Target, a stefin-3-like protein from stingrays (Dasyatidae): MSSTVLKADDKVKDILTKVRPAVEKKCSQKATSFEPIEYRVSEVIGTMYLVKVDTGFTHNYLHVEIYDSPCGGPFLVAQAENNMRNDHLVPLVWRE

Starting design, an 81-residue minibinder: ERPYDLFVEYKRPDVTVQAKVIPDHRRVRPTPVPVPGAVRFRFDITSAAPDVIVLFRVRRPGREPEYRAAIVRDGGTVTVQ

Folding the sequences together gives this model.
């Protein structure tokens, strides 16, 4: 994963919109907004995105890992809730 | 049903390799098989579903994670370095 943090752009907005139903299904409470703020990328066969999302609640920013590829996607890989706006994007815990 | 979860971790002192099946809910069992300098995963797929995508994360102490991806069929193998 690149250490560079990118400001949210139209590309990540489109990708996030496609996985939004899956993310919202796993959220503990209903978001009042769903706006990406910033993200990190990793280029492989396809692209890993790690996105910071403003949900409209103070102290409830999501970090969301998404995999997108020419062969299929985007897919929700992992998420973490209850982050602060300035919490750093770090690779998320993967669990079964 | 979702309990076919398909996260596997192989851990050595200098590297951890994690494998996660995406997009979903398919019954896939990744089995790590260490080989010199790498880890080979064999995939047993118990659903009637076609190919699956497997995402790998390679973690080394003090370094950023590296990612690999593969499309896998039943009985397929992937070598990760």
């Amino acid at each position: 994963m690149s250490s560079t943090v990118l400001k949210a752009d139209d590309k990540v907005k489109d990708i996030l919109t496609k996985v939004r139903p899956a993310v919202e299904k796993k959220c503990s409470q209903k978001a009042t907004s769903f706006e990406p703020i910033e993200y990190r990328v990793s280029e492989v066969i396809g692209t890993m995105y790690l996105v910071k999302v403003d949900t409209g609640f103070t102290h409830n920013y999501l970090h969301v890992e998404i995999y997108d590829s020419p062969c299929g996607g985007p897919f929700l890989v992992a998420q973490a809730e209850n982050n602060m706006r300035n919490d750093h994007l770090v690779p998320l815990v993967w669990r079964e | 049903e979702r309990p076919y979860d398909l996260f596997v971790e192989y851990k050595r002192p200098d590297v951890t390799v994690q494998a996660k099946v995406i997009p979903d809910h398919r019954r896939v069992r990744p089995t790590p098989v260490p080989v010199p300098g790498a880890v080979r995963f064999r995939f047993d797929i118990t659903s009637a579903a076609p190919d699956v995508i497997v995402l790998f994360r390679v973690r080394r102490p003090g370094r950023e994670p590296e990612y690999r991806a593969a499309i896998v069929r039943d009985g397929g193998t992937v070598t990760v370095q």

The site spans target strands bearing Met48, Tyr67, Phe75 and Val77, and loops bearing Cys71, Pro91 and Trp94. The binder meets this largely hydrophobic surface mainly with its own strands, and forms salt bridges to target Arg40 and Glu65. All structures and binding outcomes here are computed, with no experiment behind them. Each round mutates the running best binder, initially the starting design.

Round 1 makes Leu55Met, at a strand position resting against target Met48, Tyr67, Val77 and Trp94. Modelled with the target, the variant appears a far weaker binder. It has no reliable binding pose, which suggests that branched leucine fits this hydrophobic patch better than flexible methionine.

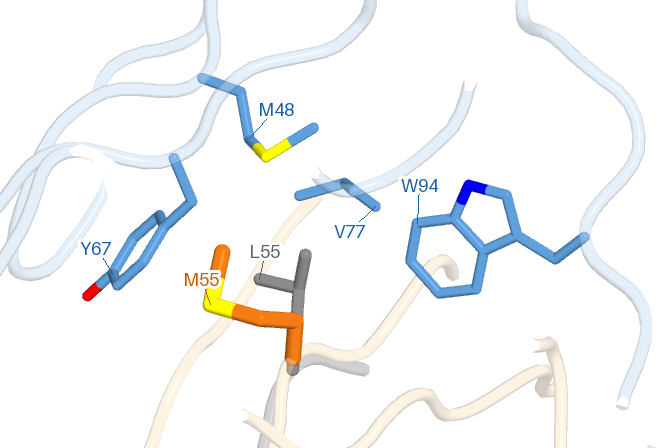
Leu55Met overlaid on the earlier pose, with the old side chain gray, the new one orange and target Met48, Tyr67, Val77 and Trp94 blue. Here and below, any dashes link polar atoms that lie close in one sampled model; a bond that most other predictions lack is treated as absent in the text.

Round 2 combines Pro23Arg/Leu55Phe. The loop proline touches target Phe75, and the leucine occupies the same hydrophobic patch. The predicted consequence is weakened binding. The binder cannot be placed with confidence; crowding by phenylalanine or a loosened loop could be responsible.

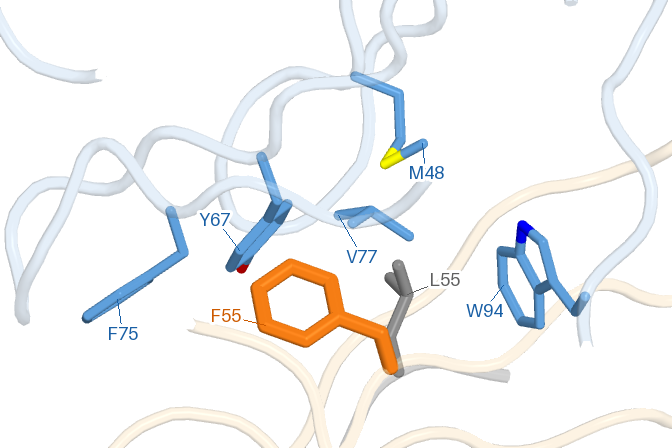
Leu55Phe overlaid on the earlier pose, among target Met48, Tyr67, Phe75, Val77 and Trp94.

Round 3 makes Ile22Trp, at a strand position touching target Phe75. With tryptophan installed, the design is expected to be a superior binder, and it becomes the running best. The larger ring reaches target Val77 as well as Phe75, probably burying more hydrophobic surface, although binder Pro23 and Ala69 lose contacts.

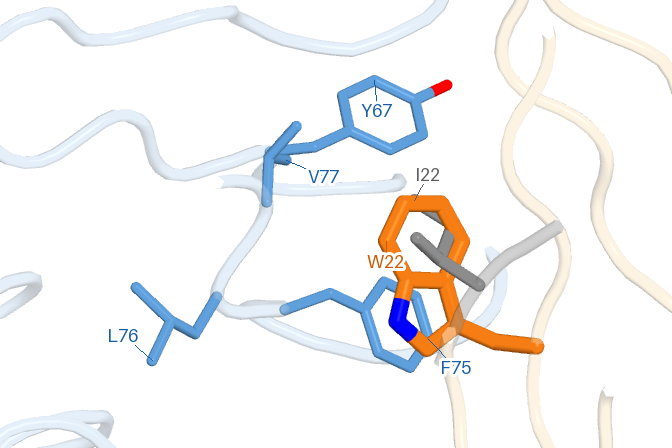
Ile22Trp beside target Tyr67, Phe75, Leu76 and Val77.

Round 4 tests Phe7Asp in the first strand, where the ring lies against target Trp94 and Glu96. The binder bearing it is predicted to fall far short of the running best. No dependable pose emerges. Aspartate removes an aromatic surface and may repel target Glu96 or unsettle the binder's sheet.

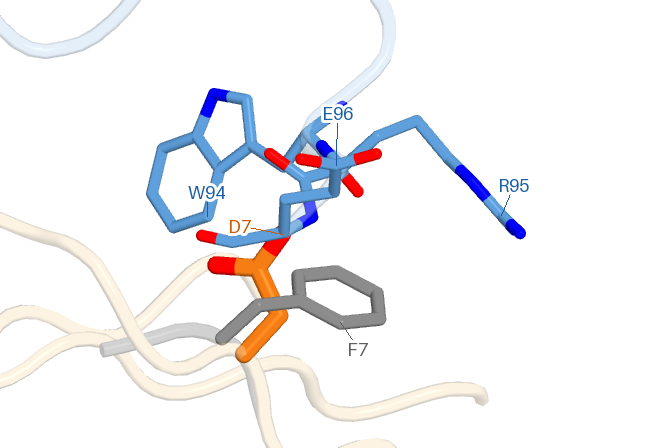
Phe7Asp overlaid on the earlier pose, near target Trp94, Arg95 and Glu96.

Round 5 pairs Phe7Leu/Leu55Phe. Both original residues touch target Trp94, with the phenylalanine also reaching target Glu96 and the leucine target Met48 and Tyr67. In this variant, the modelled interaction is greatly weakened, and its geometry is uncertain. Binder position 55 may need leucine's shape, but the two mutations are not separated.

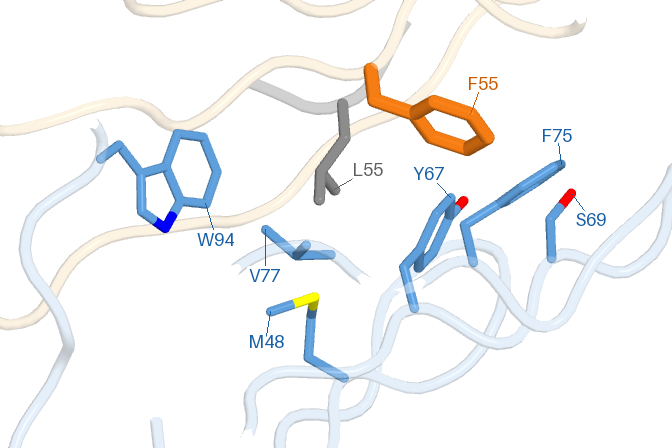
Leu55Phe overlaid on the earlier pose, facing target Met48, Tyr67, Val77 and Trp94.

Round 6 introduces Asp51Gln/Arg57Lys along one strand. The aspartate has no consistent partner, while the arginine forms a salt bridge with target Glu65, hydrogen-bonds to the target Leu92 backbone and leans on target Trp94. The computed verdict is improved binding, and both mutations are kept. Lysine retains the arginine's contacts except the salt bridge, and glutamine grazes target Cys71. Binder Gln18 also gains a hydrogen bond to the target Trp94 backbone. A subtly better fit may explain the gain, which cannot be assigned to either mutation.

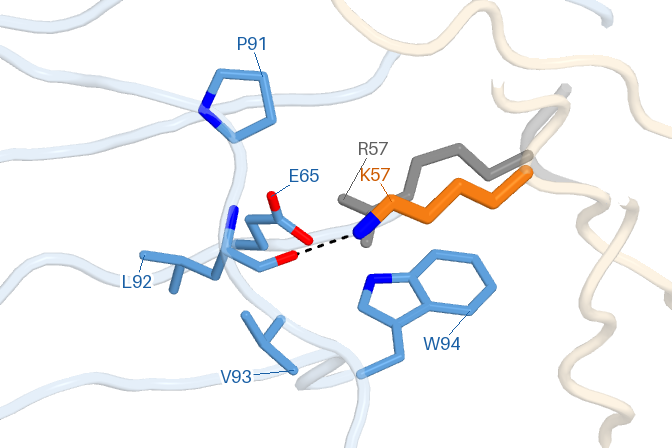
Arg57Lys with target Glu65, Pro91, Leu92 and Trp94.

Round 7 makes Lys20Ile, at a strand position lying across target Val77 and Trp94. In the model, the variant seems a much weaker binder. It finds no convincing pose, perhaps because isoleucine lacks lysine's reach and the amino group that bonded to the target Val77 backbone in the starting design.

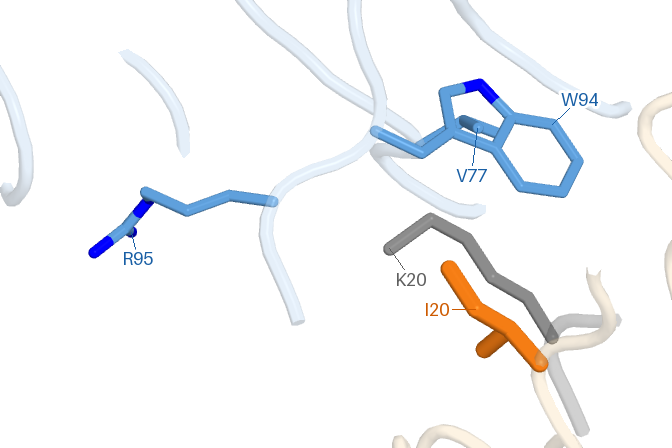
Lys20Ile overlaid on the earlier pose, near target Val77, Trp94 and Arg95.

Round 8 tests Tyr67Phe/Ile71His. The binder's tyrosine contacts target Met48 and Trp94, and the isoleucine, on the same strand, contacts target Pro70 and Cys71. The predicted result is sharply weakened binding. Phenylalanine keeps the tyrosine's partners and adds target Met1, while histidine hydrogen-bonds to target Ser69 and keeps Cys71 but leaves Pro70. These contacts do not readily explain so large a loss.

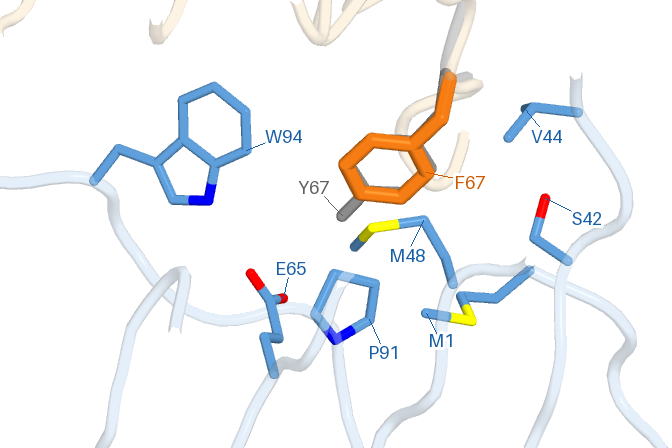
Binder Tyr67Phe among target Met1, Met48, Glu65 and Trp94.

Round 9 makes Lys57Glu/Glu64Ala. The lysine bonds to the target Leu92 backbone and touches Trp94; the loop glutamate pairs with target Arg40 and touches Pro91. With both mutations installed, the design is expected to be a far inferior binder. The backbone bond and salt bridge disappear, and binder Glu57 keeps only target Trp94. Its negative charge plausibly conflicts with nearby target Glu65.

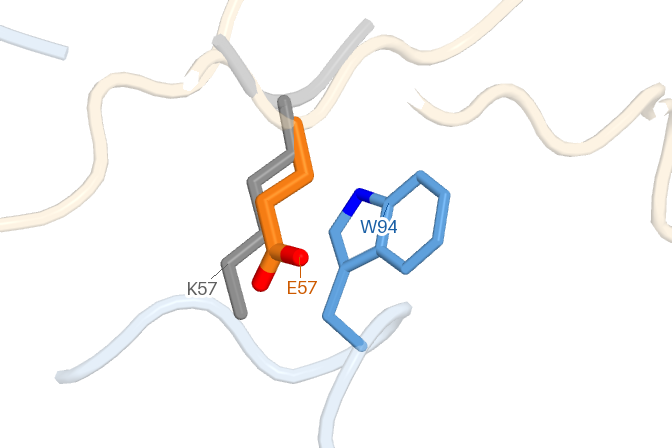
Lys57Glu beside target Trp94, with the old binder overlaid on the new pose.

Round 10 applies Lys57Gln/Glu64Ala to the same residues, the partners of target Leu92 and Arg40. This binder is predicted to perform about like the running best, which stays in place. Glutamine preserves the lysine's contacts, and binder Gln51 and Arg59 gain hydrogen bonds to the target backbone. The salt bridge to target Arg40 thus seems dispensable here. Since this variant differs from the previous one only at position 57, that loss points to glutamate's charge.

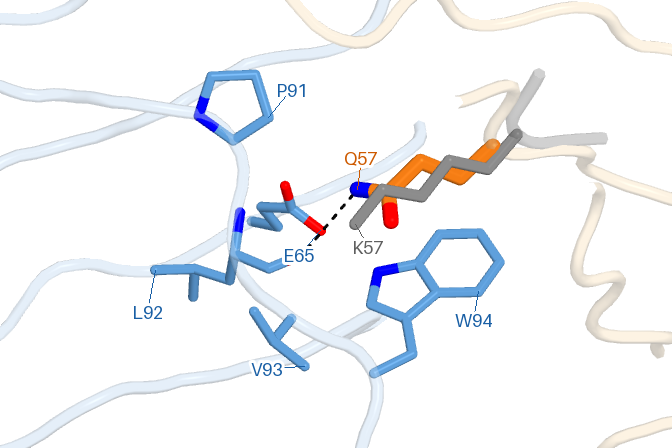
Lys57Gln with target Glu65, Pro91, Leu92 and Trp94.

Round 11 introduces Lys57Met/Pro65Ala. The lysine engages target Leu92 and Trp94, and the loop proline rests on target Pro91. In this variant, the modelled interaction is strengthened, and both mutations are carried forward. Methionine lies against target Pro91 and Trp94, alanine still touches target Pro91, and binder Arg59 takes over the backbone bond to target Leu92. Added nonpolar packing with that bond preserved may be the benefit, though the altered loop could also contribute.

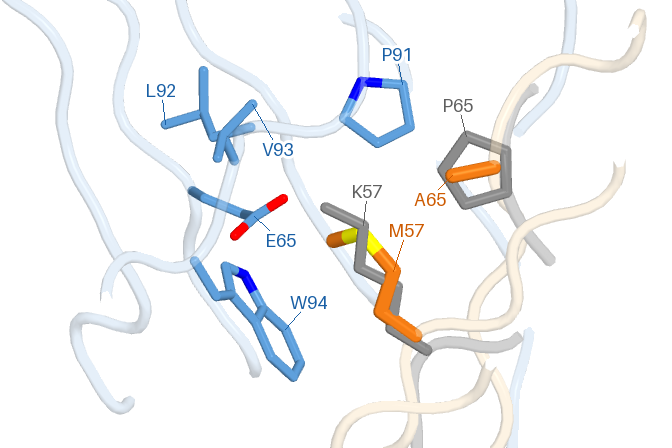
Lys57Met/Pro65Ala near target Glu65, Pro91, Leu92 and Trp94.

Round 12 tests Gln18Glu/Ala65Pro. The strand glutamine touches target Trp94 and bonds to its backbone, while the alanine contacts target Pro91. The computed verdict is much worse binding, with no trustworthy pose. Earlier designs accommodated the proline, so suspicion falls on glutamate, which adds charge and lacks glutamine's hydrogen-bond donor, but it is not tested alone.

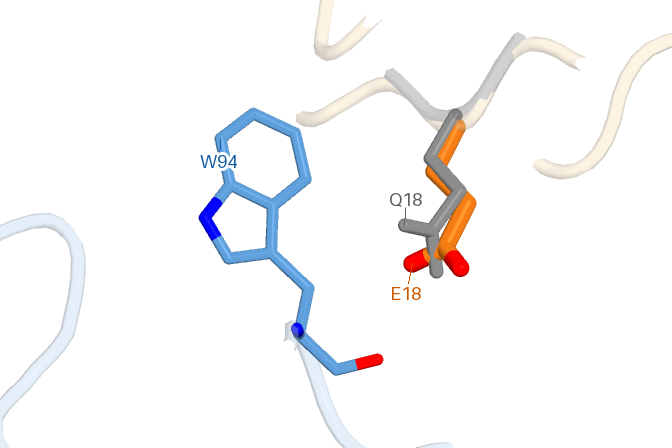
Gln18Glu overlaid on the earlier pose, next to target Trp94.

Round 13 makes Ala69Lys, at a strand position facing target Val44. Modelled in the complex, the variant looks a far weaker binder. Lysine bonds to the backbone of target Ser42 and Val44 and reaches target Ile45 and Tyr67. However, binder Ile53 loses target Cys71 and Phe75, and binder Leu55 loses target Val77. The long side chain probably gains its contacts at the expense of central hydrophobic packing.

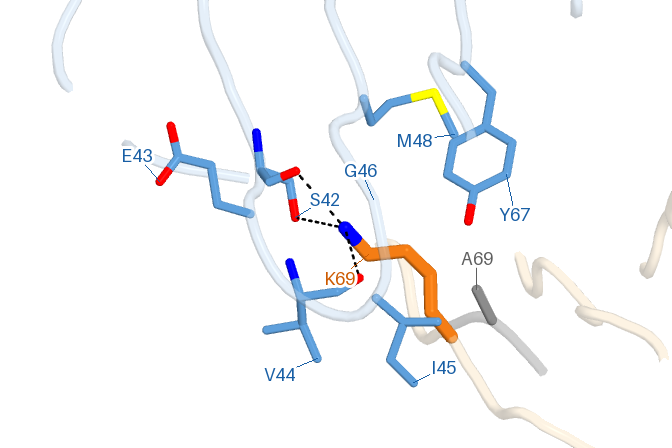
Ala69Lys among target Ser42, Val44, Ile45 and Tyr67.

Round 14 combines Gln51Leu/Met57Leu. The glutamine brushes target Cys71, and the methionine contacts target Pro91 and Trp94. The expected consequence is weakened binding. Binder Leu51 finds no lasting partner, Leu57 keeps only target Trp94, and binder Ile71 separates from target Pro70 and Cys71. Poorer coverage of both target loops may be the cause, with either mutation contributing.

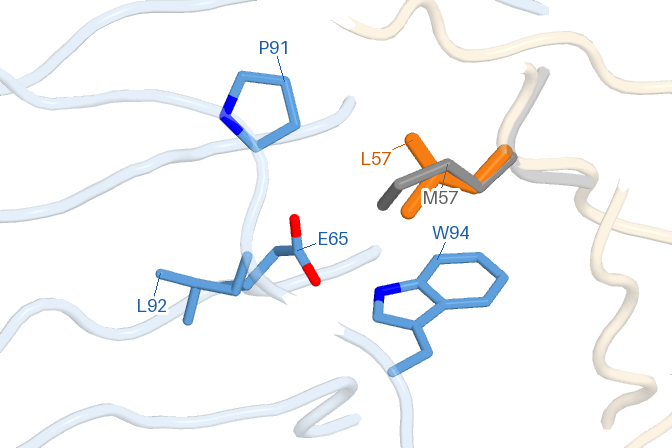
Met57Leu with target Glu65, Pro91, Leu92 and Trp94.

Round 15 tests Ala19Val/Lys20Ile. The alanine only skims target Trp94, whereas the lysine lies against it and bonds to the target Val77 backbone. With this pair installed, the design is predicted to be an inferior binder. Valine makes no steady contact, and isoleucine keeps target Trp94 without the hydrogen bond. As in round 7, losing lysine's long, polar side chain is a plausible cause.

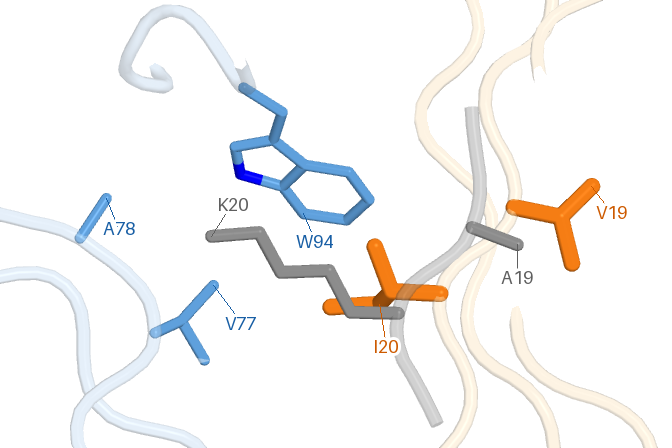
Ala19Val/Lys20Ile near target Val77, Ala78 and Trp94.

Round 16 makes Trp22Val/Tyr67Thr. The tryptophan covers target Phe75 and Val77; the binder's tyrosine touches target Met1, Met48 and Pro91 and hydrogen-bonds to target Glu65. The binder bearing both is computed to underperform the running best by a wide margin. Its placement is unresolved, possibly because small side chains cannot fill the space left by the aromatic rings.

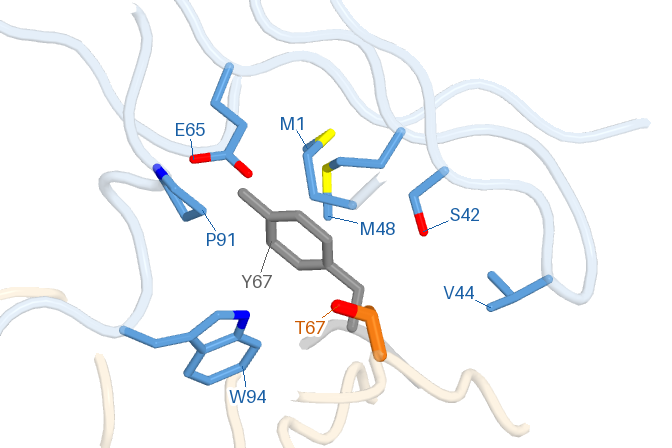
Binder Tyr67Thr with target Met1, Met48, Glu65 and Pro91.

Round 17 introduces Lys20Glu/Arg73Tyr. The lysine engages target Val77 and Trp94, while the arginine, on another strand, just reaches target Cys71. In this variant, the predicted interaction is greatly weakened. Glutamate only grazes target Phe75, Val77 and Trp94, and tyrosine has no stable partner. Binder His25 and Arg27 gain bonds to the target backbone, but binder Trp22 and Ile53 lose packing, suggesting a shift to a poorer fit.

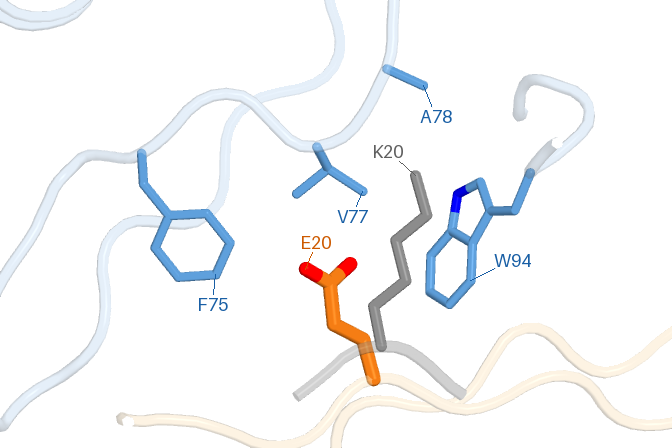
Lys20Glu near target Phe75, Val77, Ala78 and Trp94.

Round 18 makes Trp22Gln, replacing the ring over target Phe75 and Val77. The modelled verdict is far worse binding. Glutamine retains only target Phe75, and binder Ile53 and Leu55 also lose hydrophobic contacts. Together with round 3, this suggests that a large aromatic side chain helps seat the surrounding sheet.

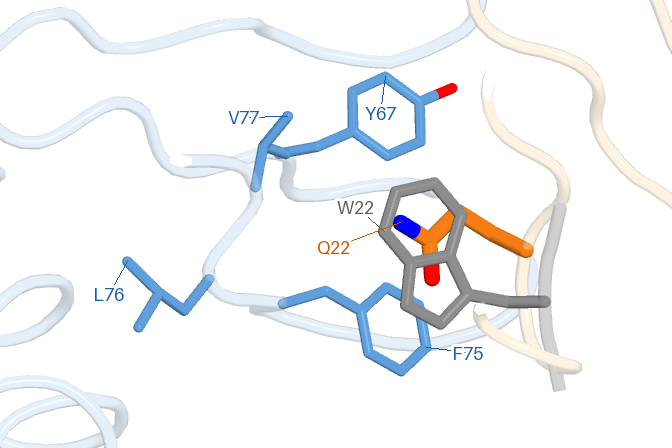
Trp22Gln beside target Tyr67, Phe75, Leu76 and Val77.

Round 19 tests Ile71Val, at a strand position touching target Ile45, Pro70 and Cys71. Modelled with the target, the variant appears a weaker binder. Valine keeps only target Ile45, and binder Ile53 loses target Phe75. One carbon shorter, the side chain apparently cannot span both target loops.

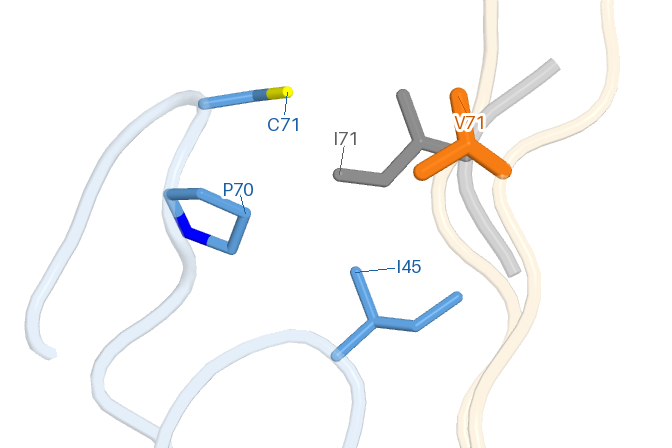
Ile71Val with target Ile45, Pro70 and Cys71.

The best design overall comes from round 11. It carries Ile22Trp/Asp51Gln/Arg57Met/Pro65Ala relative to the start and is predicted to bind far better.

Final sequence: ERPYDLFVEYKRPDVTVQAKVWPDHRRVRPTPVPVPGAVRFRFDITSAAPQVIVLFMVRRPGREAEYRAAIVRDGGTVTVQ

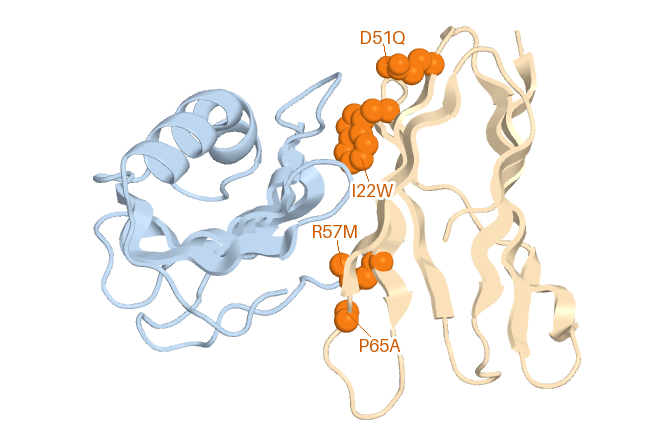
The final complex, with the target pale blue, the binder pale orange and the side chains that differ from the start as orange spheres.

For this target, the predictions favor a closely fitted hydrophobic face. On the binder, that means Leu55 against target Met48, Tyr67, Val77 and Trp94, with Ile53 alongside, and a large aromatic residue at 22 over target Phe75 and Val77. They also favor isoleucine at 71 to reach target Pro70 and Cys71, and a small residue at 69. Tyrosine at binder position 67 and methionine at 57 with alanine at 65 are supported only by paired mutations.

Around this face, the favored design hydrogen-bonds to the target backbone through binder Gln18, Lys20, Arg27 and Arg59. The predictions argue against acidic residues near target Trp94, most clearly at binder positions 7 and 57 and more tentatively at 18 and 20. They also disfavor replacing binder Leu55 or Lys20, shrinking positions 22 or 71, and gaining peripheral hydrogen bonds at the cost of central packing.